# Side-chain swaps in a nanobody against a YgiT-type zinc finger protein

The target is a YgiT-type zinc finger protein from an Anaerolineales bacterium.

Target sequence: MKDERDICPTCGSEMTDKIIDYSDWNDGHLLVVRDVPVRECQAGGHRFFSARVARALERLFELDRQRKLEPIETMEVPVVKLELVA

Starting nanobody, numbered sequentially along the chain: QVQLVESGGGSVQAGGSLRLSCAASGNTDSIVANGWFRQAPGKEREGVAALATFNGRTYYADSVKGRFTVSLDNAKNTVYLQMNSLKPEDTALYYCAANDYVALDNYLNPRYYDYWGQGTQVTVSA

Predicted starting complex, target first:
């Protein structure tokens, strides 16, 4: 049983290892996770988390919901409303 | 190695509700993505609903948004699809699917799932 995929199931191109910043909404606020390993296909740029990475993210997201996560930094994020003129 | 077994299919009149279940067994600790798919006669299998366990997010095809709800009971290793306000066009063989990795861009693509159940028929009459 392989832990990583060699070929992209969508486009058939070769998969490579990458490290990314992953951001996601969690319990009403934005969480940014640095240094996340992903597999990415060369032609299409499709990205995949292994089960090991997904479980690690799950633990971080749970700690964040409990407000027990110790961040390495925080950031201010501007929130604006799109106004459309008729 | 993971086995998936669907149940809960059947016949119902338009406007009715059904709840599908997908019980997982085997190496269930490796499952991090779950999906529901359907296939009507003469059509390709299409994604209906999906759930990623790490962030708890759910995804739905536009044709079922607001009517269907996917959920997971971790204690029972069972995924549910609650189908409300059923329409004749929902008639199909419904499959549950699972995977030991998470695709980041399209959770409803059947090519991203390695484990599949046998299917359970849903028939909605006018």
């Amino acid at each position: 049983m392989k832990d990583e995929r060699d070929i992209c199931p969508t486009c058939g191109s070769e998969m490579t290892d990458k490290i990314i910043d992953y951001s996601d909404w969690n319990d009403g606020h934005l969480l940014v996770v640095r240094d996340v390993p992903v597999r990415e296909c060369q032609a299409g740029g499709h990205r995949f988390f292994s089960a090991r990475v997904a479980r690690a993210l799950e633990r971080l997201f749970e700690l964040d919901r409990q407000r027990k996560l110790e961040p390495i930094e925080t950031m201010e994020v501007p929130v604006v409303k799109l106004e459309l003129v008729a | 190695q993971v086995q998936l077994v669907e149940s809960g299919g059947g016949s119902v009149q338009a406007g009715g509700s059904l709840r599908l279940s997908c019980a997982a067994s085997g190496n269930t600790d490796s499952i991090v993505a779950n999906g529901w798919f359907r296939q009507a006669p003469g059509k390709e299998r299409e994604g209906v609903a999906a759930l990623a366990t790490f962030n708890g997010r759910t995804y739905y095809a536009d044709s079922v948004k607001g009517r269907f709800t996917v959920s997971l009971d971790n204690a029972k290793n069972t995924v549910y699809l609650q189908m409300n306000s059923l329409k004749p066009e929902d008639t199909a063989l419904y499959y549950c699917a699972a995977n030991d990795y998470v695709a980041l861009d399209n959770y409803l693509n059947p090519r991203y799932y390695d484990y599949w159940g046998q299917g359970t028929q849903v028939t909605v009459s006018a």

Structures and outcomes alike come from computation, and no laboratory measurement stands behind them.

(1) I read Gly56Arg as a predicted gain for binding over the starting design. The CDR2 glycine has no stable contact with the target, whereas arginine reaches a target helix, forms a salt bridge with Glu62 and lies against Arg65. The new pairing and packing apparently outweigh the closeness of two positive charges. This variant becomes the reference, the best design so far, on which the next trial builds.

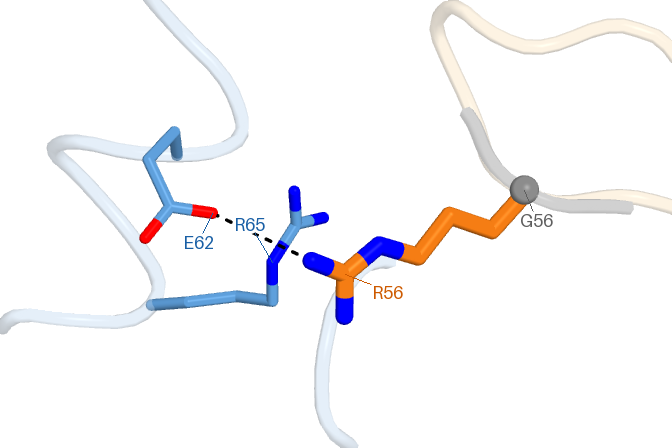
Gly56Arg, with the old side chain in gray, the new one in orange, and target Glu62 and Arg65 in blue. The close-ups each come from a single predicted structure, whose polar contacts are dashed; the text goes by what most predictions agree on, which may be fewer bonds.

(2) Carrying Ala103Phe, the modelled complex appears less stable than the reference. The CDR3 alanine rests on target Phe48, and phenylalanine keeps that contact while adding target His46. Binder Val102 also gains packing against target Phe49, so the contacts do not explain the loss, although the ring may be too bulky here. Alanine stays.

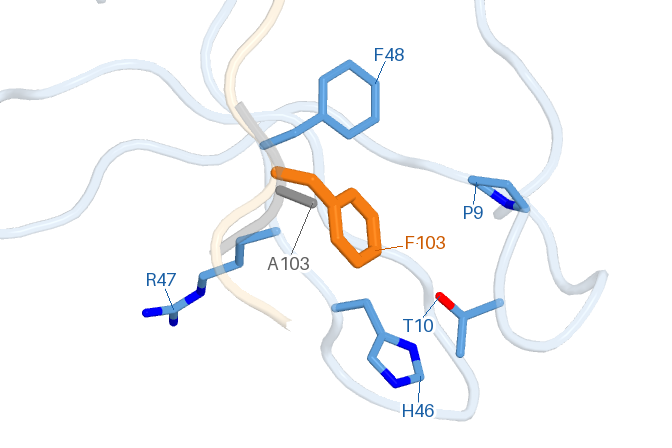
Ala103Phe beside target His46, Arg47 and Phe48.

(3) Adding Asp100Asn/Tyr101Leu/Tyr112Leu to the binder is expected to make binding much weaker. In CDR3, position 100 keeps its backbone hydrogen bond with target Ala51, and position 101 still lies against target Arg5 and Phe48. Leu112 retains target Pro9 and Phe48 but loses the tyrosine's packing and hydrogen bond with target Thr10. That missing bond may matter, as may the removal of a negative charge near target Arg5, but the effects cannot be separated. None of the swaps is kept.

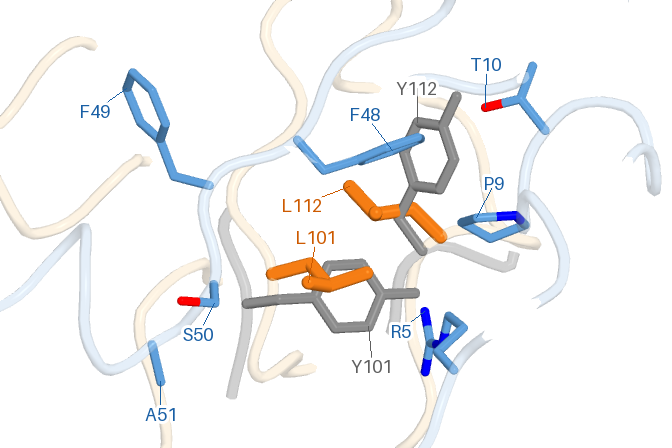
Tyr101Leu and Tyr112Leu with target Arg5, Pro9, Thr10 and Phe48.

(4) When introduced into this binder, Phe54Met/Val102Leu/Leu104Gln greatly impairs predicted binding. Binder Phe54 in CDR2 sits among target Tyr22, Phe49, Ala54, Leu57 and Glu58, of which methionine reaches only Tyr22 and Leu57. Both CDR3 swaps preserve their backbone hydrogen bonds, and Leu102 adds contact with target Phe49 and Ala54. Loss of the aromatic ring is the most visible candidate for the decline, though this trial does not isolate it. The reference stands.

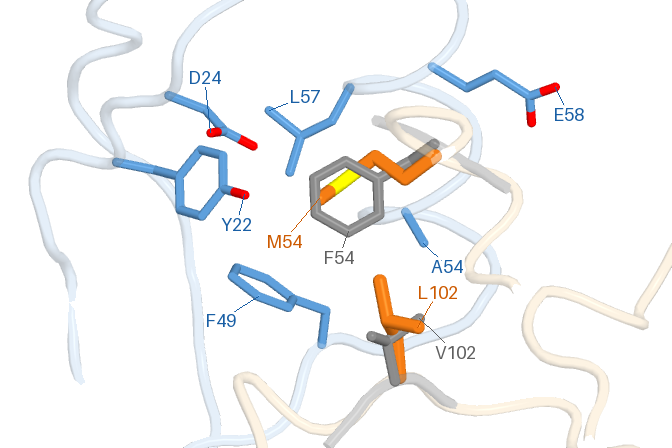
Phe54Met and Val102Leu among target Tyr22, Phe49, Ala54, Leu57 and Glu58.

(5) Leu104Pro amounts to a large predicted loss for binding. The CDR3 leucine makes a backbone hydrogen bond with Arg47 on a target strand and rests against target Arg47 and Phe49, whereas proline only grazes Arg47. Proline lacks an amide hydrogen and restricts the backbone, which probably spoils pairing with the strand. Leucine is retained.

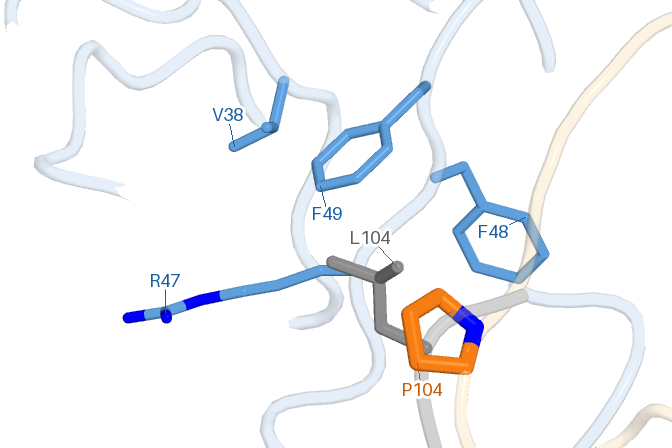
Leu104Pro with target Val38, Arg47, Phe48 and Phe49.

(6) With Val32Leu, the computed complex appears far less stable than the reference. The CDR1 valine fits against Ala51, Ala54 and Arg55 on the target helix. The variant cannot be placed on the target with confidence, so its contacts are unknown. A plausible inference is that this close fit leaves no room for a longer side chain. The swap is dropped.

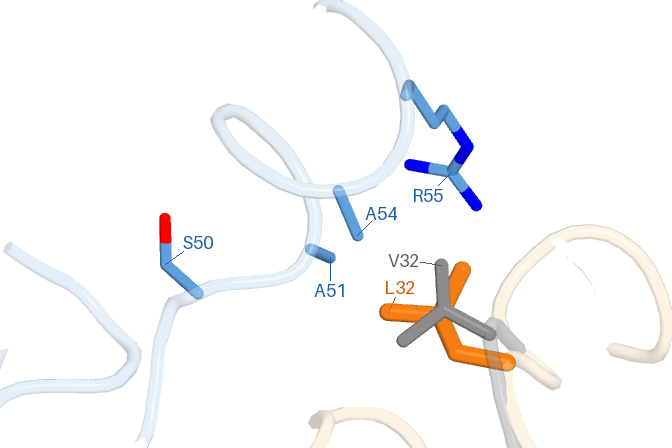
Val32Leu with target Ser50, Ala51, Ala54 and Arg55.

(7) Adding Asp29Glu/Phe54Leu/Arg57Tyr is predicted to weaken binding severely. In the reference, binder Asp29 hydrogen-bonds through its backbone to target Arg55, binder Phe54 covers a largely hydrophobic patch, and binder Arg57 forms a salt bridge with target Asp24. No reliable arrangement emerges for the variant. Leucine offers less surface than phenylalanine and tyrosine cannot supply the positive charge, but blame cannot be assigned to any one swap. All are discarded.

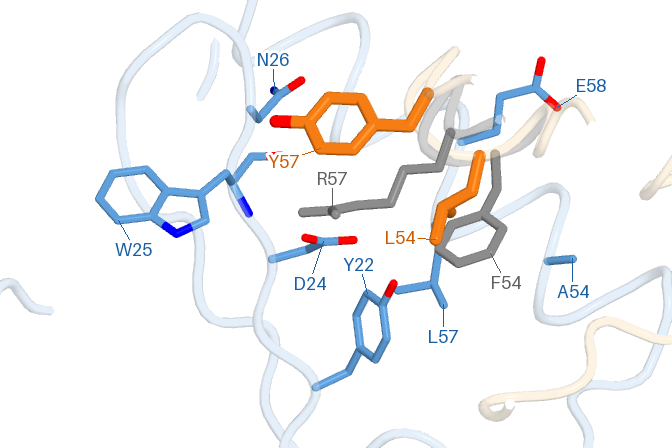
Phe54Leu and Arg57Tyr with target Tyr22, Asp24, Trp25 and Leu57.

(8) Introduced alone, Phe54Val impairs modelled binding. Valine still touches target Tyr22, Ala54 and Leu57 but falls short of Phe49 and Glu58. Its neighbours gain contacts without making up the deficit: binder Thr53 meets target Glu58, and binder Asn55 hydrogen-bonds to target Arg65 and the backbone of Trp25. This single swap suggests that the patch needs the breadth of a ring, and phenylalanine remains.

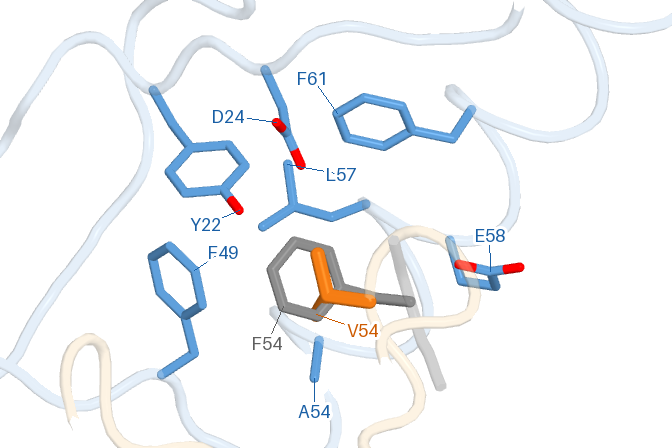
Phe54Val among target Tyr22, Phe49, Ala54, Leu57 and Glu58.

(9) As I see it, Tyr101Arg is a computed gain for binding. Like the tyrosine, the CDR3 arginine lies against target Arg5 and Phe48, but it also brings a like charge close to Arg5. The contacts therefore do not account for the improvement. Arginine can stack on aromatic rings and on other arginines, and adjacent binder Asp100 might temper the repulsion. The swap joins Gly56Arg in the reference.

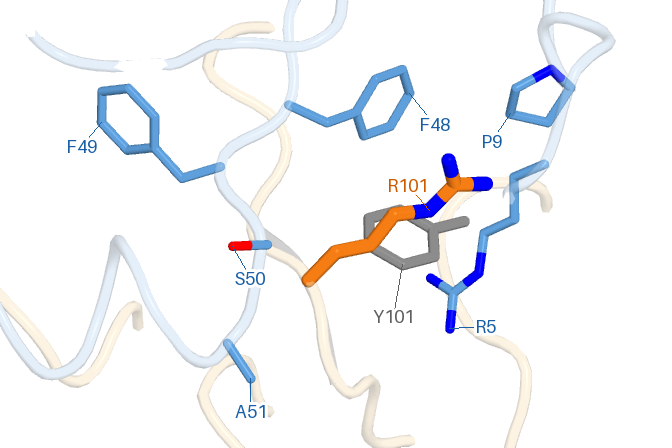
Tyr101Arg beside target Arg5, Pro9 and Phe48.

(10) Carrying Thr53Met, the predicted complex appears about as stable as the reference. Threonine and methionine alike only brush target Arg55 and Glu58, so the longer CDR2 side chain seems to find nothing further to hold. The reference is unchanged.

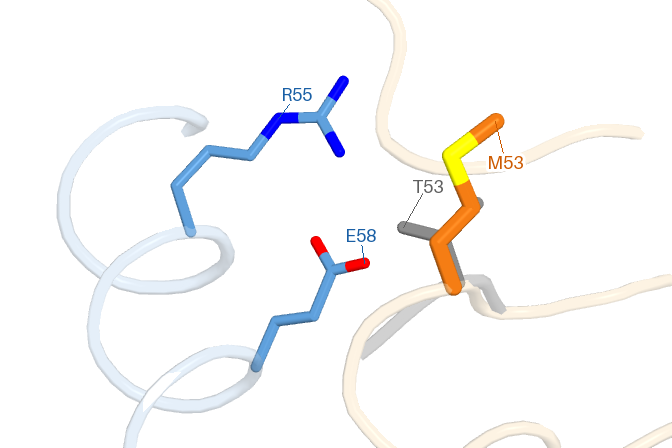
Thr53Met near target Arg55 and Glu58.

(11) Adding Ala52Val/Thr53Met/Tyr112Asn is expected to make binding tighter. Binder position 52 has no lasting target contact before or after, and position 53 remains marginal. Asn112 gives up the tyrosine's packing against target Pro9, Thr10 and Phe48 but, unlike the earlier leucine, keeps a hydrogen bond to Thr10. Meanwhile binder Arg101 gains target Pro9, and binder Phe54 exchanges target Ala54 for Phe61. The interface may settle a little differently, but no swap can be credited individually, and Thr53Met alone is neutral. All three enter the reference.

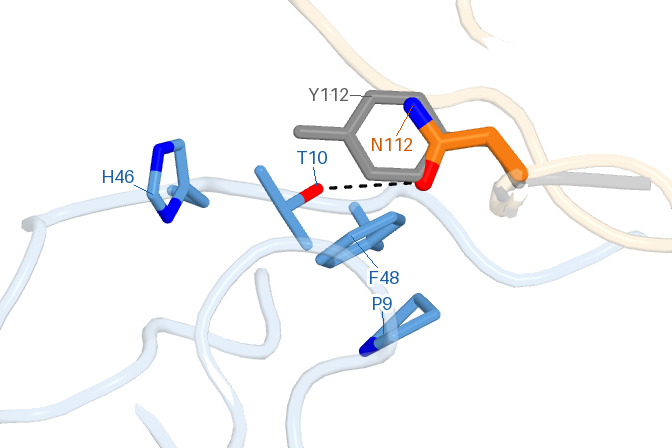
Tyr112Asn with target Pro9, Thr10, His46 and Phe48.

(12) When introduced together, Asn34Phe/Arg57Lys/Arg111Ala have essentially no effect on predicted binding. Binder position 34 stays out of steady contact. Lys57 preserves the salt bridge with target Asp24 but lacks arginine's hydrogen bond to the backbone of target Trp25, and Ala111 scarcely reaches target Pro9, against which Arg111 rests. These lost contacts seem to matter little. The swaps are not carried forward.

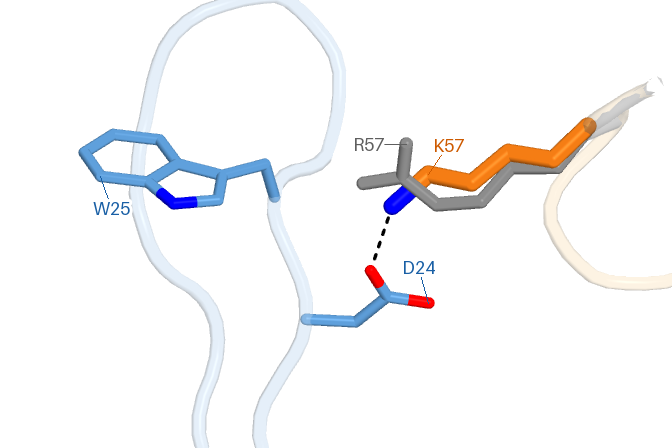
Arg57Lys with target Asp24 and Trp25.

(13) Arg57Lys by itself is a predicted non-event for binding. Here lysine reproduces both the salt bridge with target Asp24 and the hydrogen bond to the backbone of target Trp25. The site appears to accept either long, positively charged side chain. The reference keeps arginine.

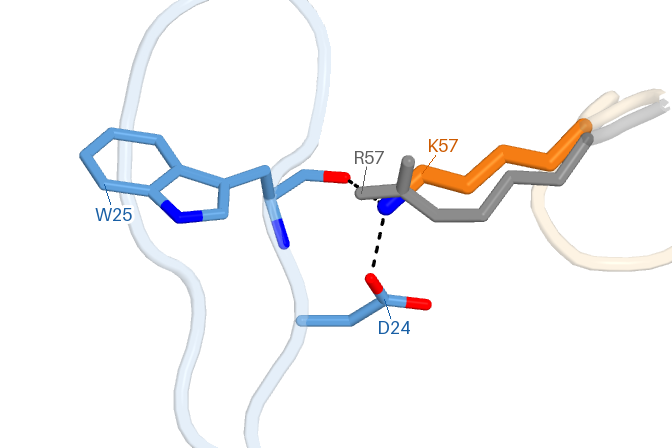
Arg57Lys beside target Asp24 and Trp25.

(14) With Arg111Ala alone, the modelled complex appears roughly as stable as the reference. Shortening this CDR3 side chain reduces its packing against target Pro9 to a glancing touch, which suggests that the contact contributes little. The swap is not adopted.

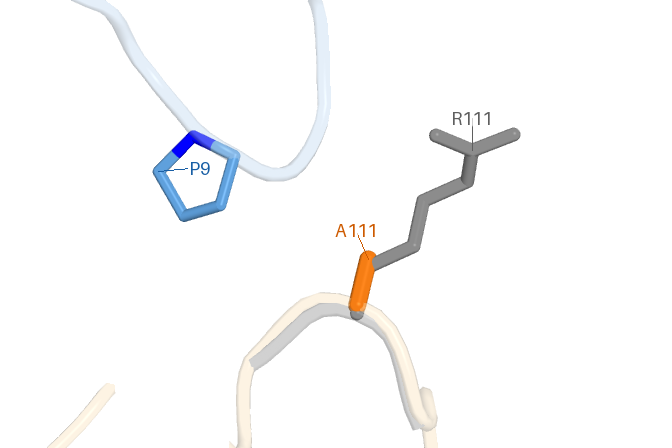
Arg111Ala near target Pro9.

(15) Adding Ser30Asp is expected to leave binding much the same. The CDR1 serine hardly meets target Ala51, while aspartate lies against it. A carboxylate has little to gain from a methyl group, which may be why the closer contact brings no benefit. Serine stays.

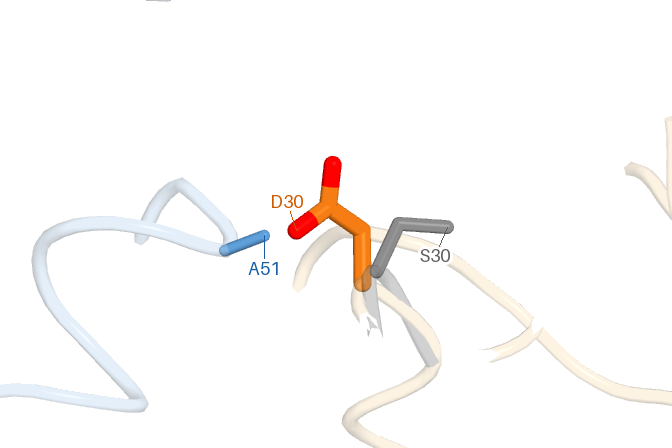
Ser30Asp beside target Ala51.

(16) Introduced on its own, Asn34Phe has no appreciable effect on computed binding. Neither side chain at this CDR1 position engages the target steadily. Binder Arg111 loses its packing against target Pro9, in keeping with that contact being dispensable. The reference is retained.

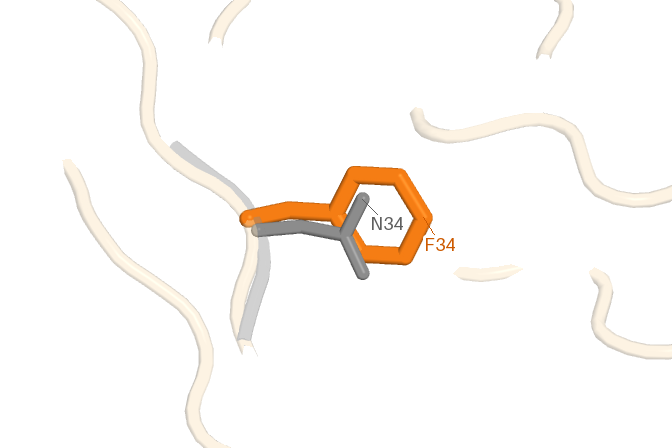
Asn34Phe, with no target residue close enough to be drawn.

(17) I take Ile31Ala/Arg57Glu/Asn106Asp to be a large predicted loss for binding. Binder Glu57 sets a negative charge beside target Asp24, forfeiting the salt bridge and the hydrogen bond to target Trp25. Binder Ala31 keeps the backbone bond to target Arg55, and Asp106 loses the asparagine's faint contact with target Thr10 and His46. Elsewhere, binder Val32 and Arg111 cease to pack against target Arg55 and Pro9 respectively, while binder Val102 gains packing against target Phe49. Charge reversal is the likeliest cause, given that lysine is tolerated at position 57, but it is not tested alone. The swaps are rejected.

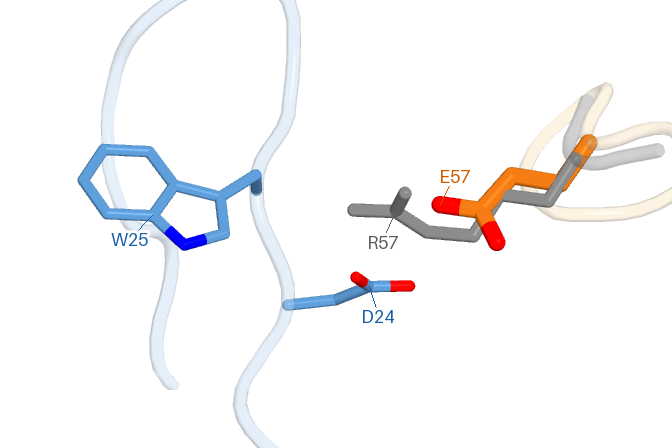
Arg57Glu with target Asp24 and Trp25.

The best design overall is the reference established in trial 11, which carries Ala52Val/Thr53Met/Gly56Arg/Tyr101Arg/Tyr112Asn. Its interface is modelled with confidence, and it is predicted to bind far better than the starting nanobody.

Final sequence: QVQLVESGGGSVQAGGSLRLSCAASGNTDSIVANGWFRQAPGKEREGVAALVMFNRRTYYADSVKGRFTVSLDNAKNTVYLQMNSLKPEDTALYYCAANDRVALDNYLNPRNYDYWGQGTQVTVSA

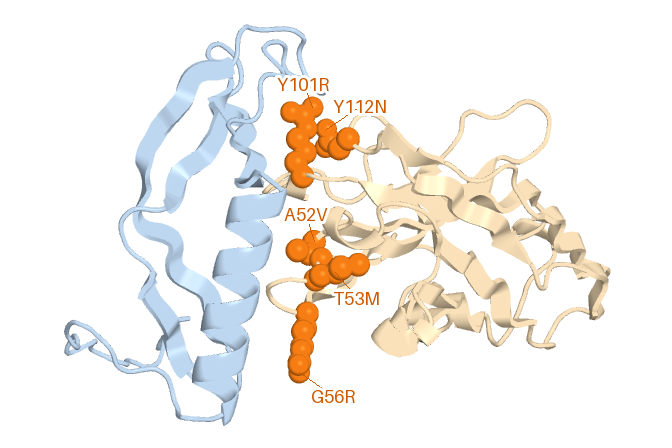
The whole final complex, with the target in pale blue, the binder in pale orange and the side chains that differ from the start as orange spheres.

The predictions favor a binder whose CDR2 combines an aromatic anchor with positive charge. Binder Phe54 covers the patch around target Tyr22, Phe49 and Leu57, binder Arg56 pairs with target Glu62, and either arginine or lysine at position 57 pairs with target Asp24. In CDR1, they favor compact Val32 against the target helix. In CDR3, the preferred design keeps backbone hydrogen bonds from positions 100, 102 and 104 to target Ala51, Phe49 and Arg47, with arginine at 101 and a small residue at 103. A side chain at 112 that can hydrogen-bond to target Thr10 also appears useful, although that evidence comes only from combined swaps.

The predictions disfavor leucine at binder position 32, phenylalanine at 103, proline at 104, a smaller aliphatic residue at 54 and, probably, a negative charge at 57. The single swaps tried at binder positions 30, 34, 53 and 111 make little difference. Additional contact is not in itself a reason to expect tighter binding, since the larger side chains at positions 30 and 103 both touch more of the target without improving the design.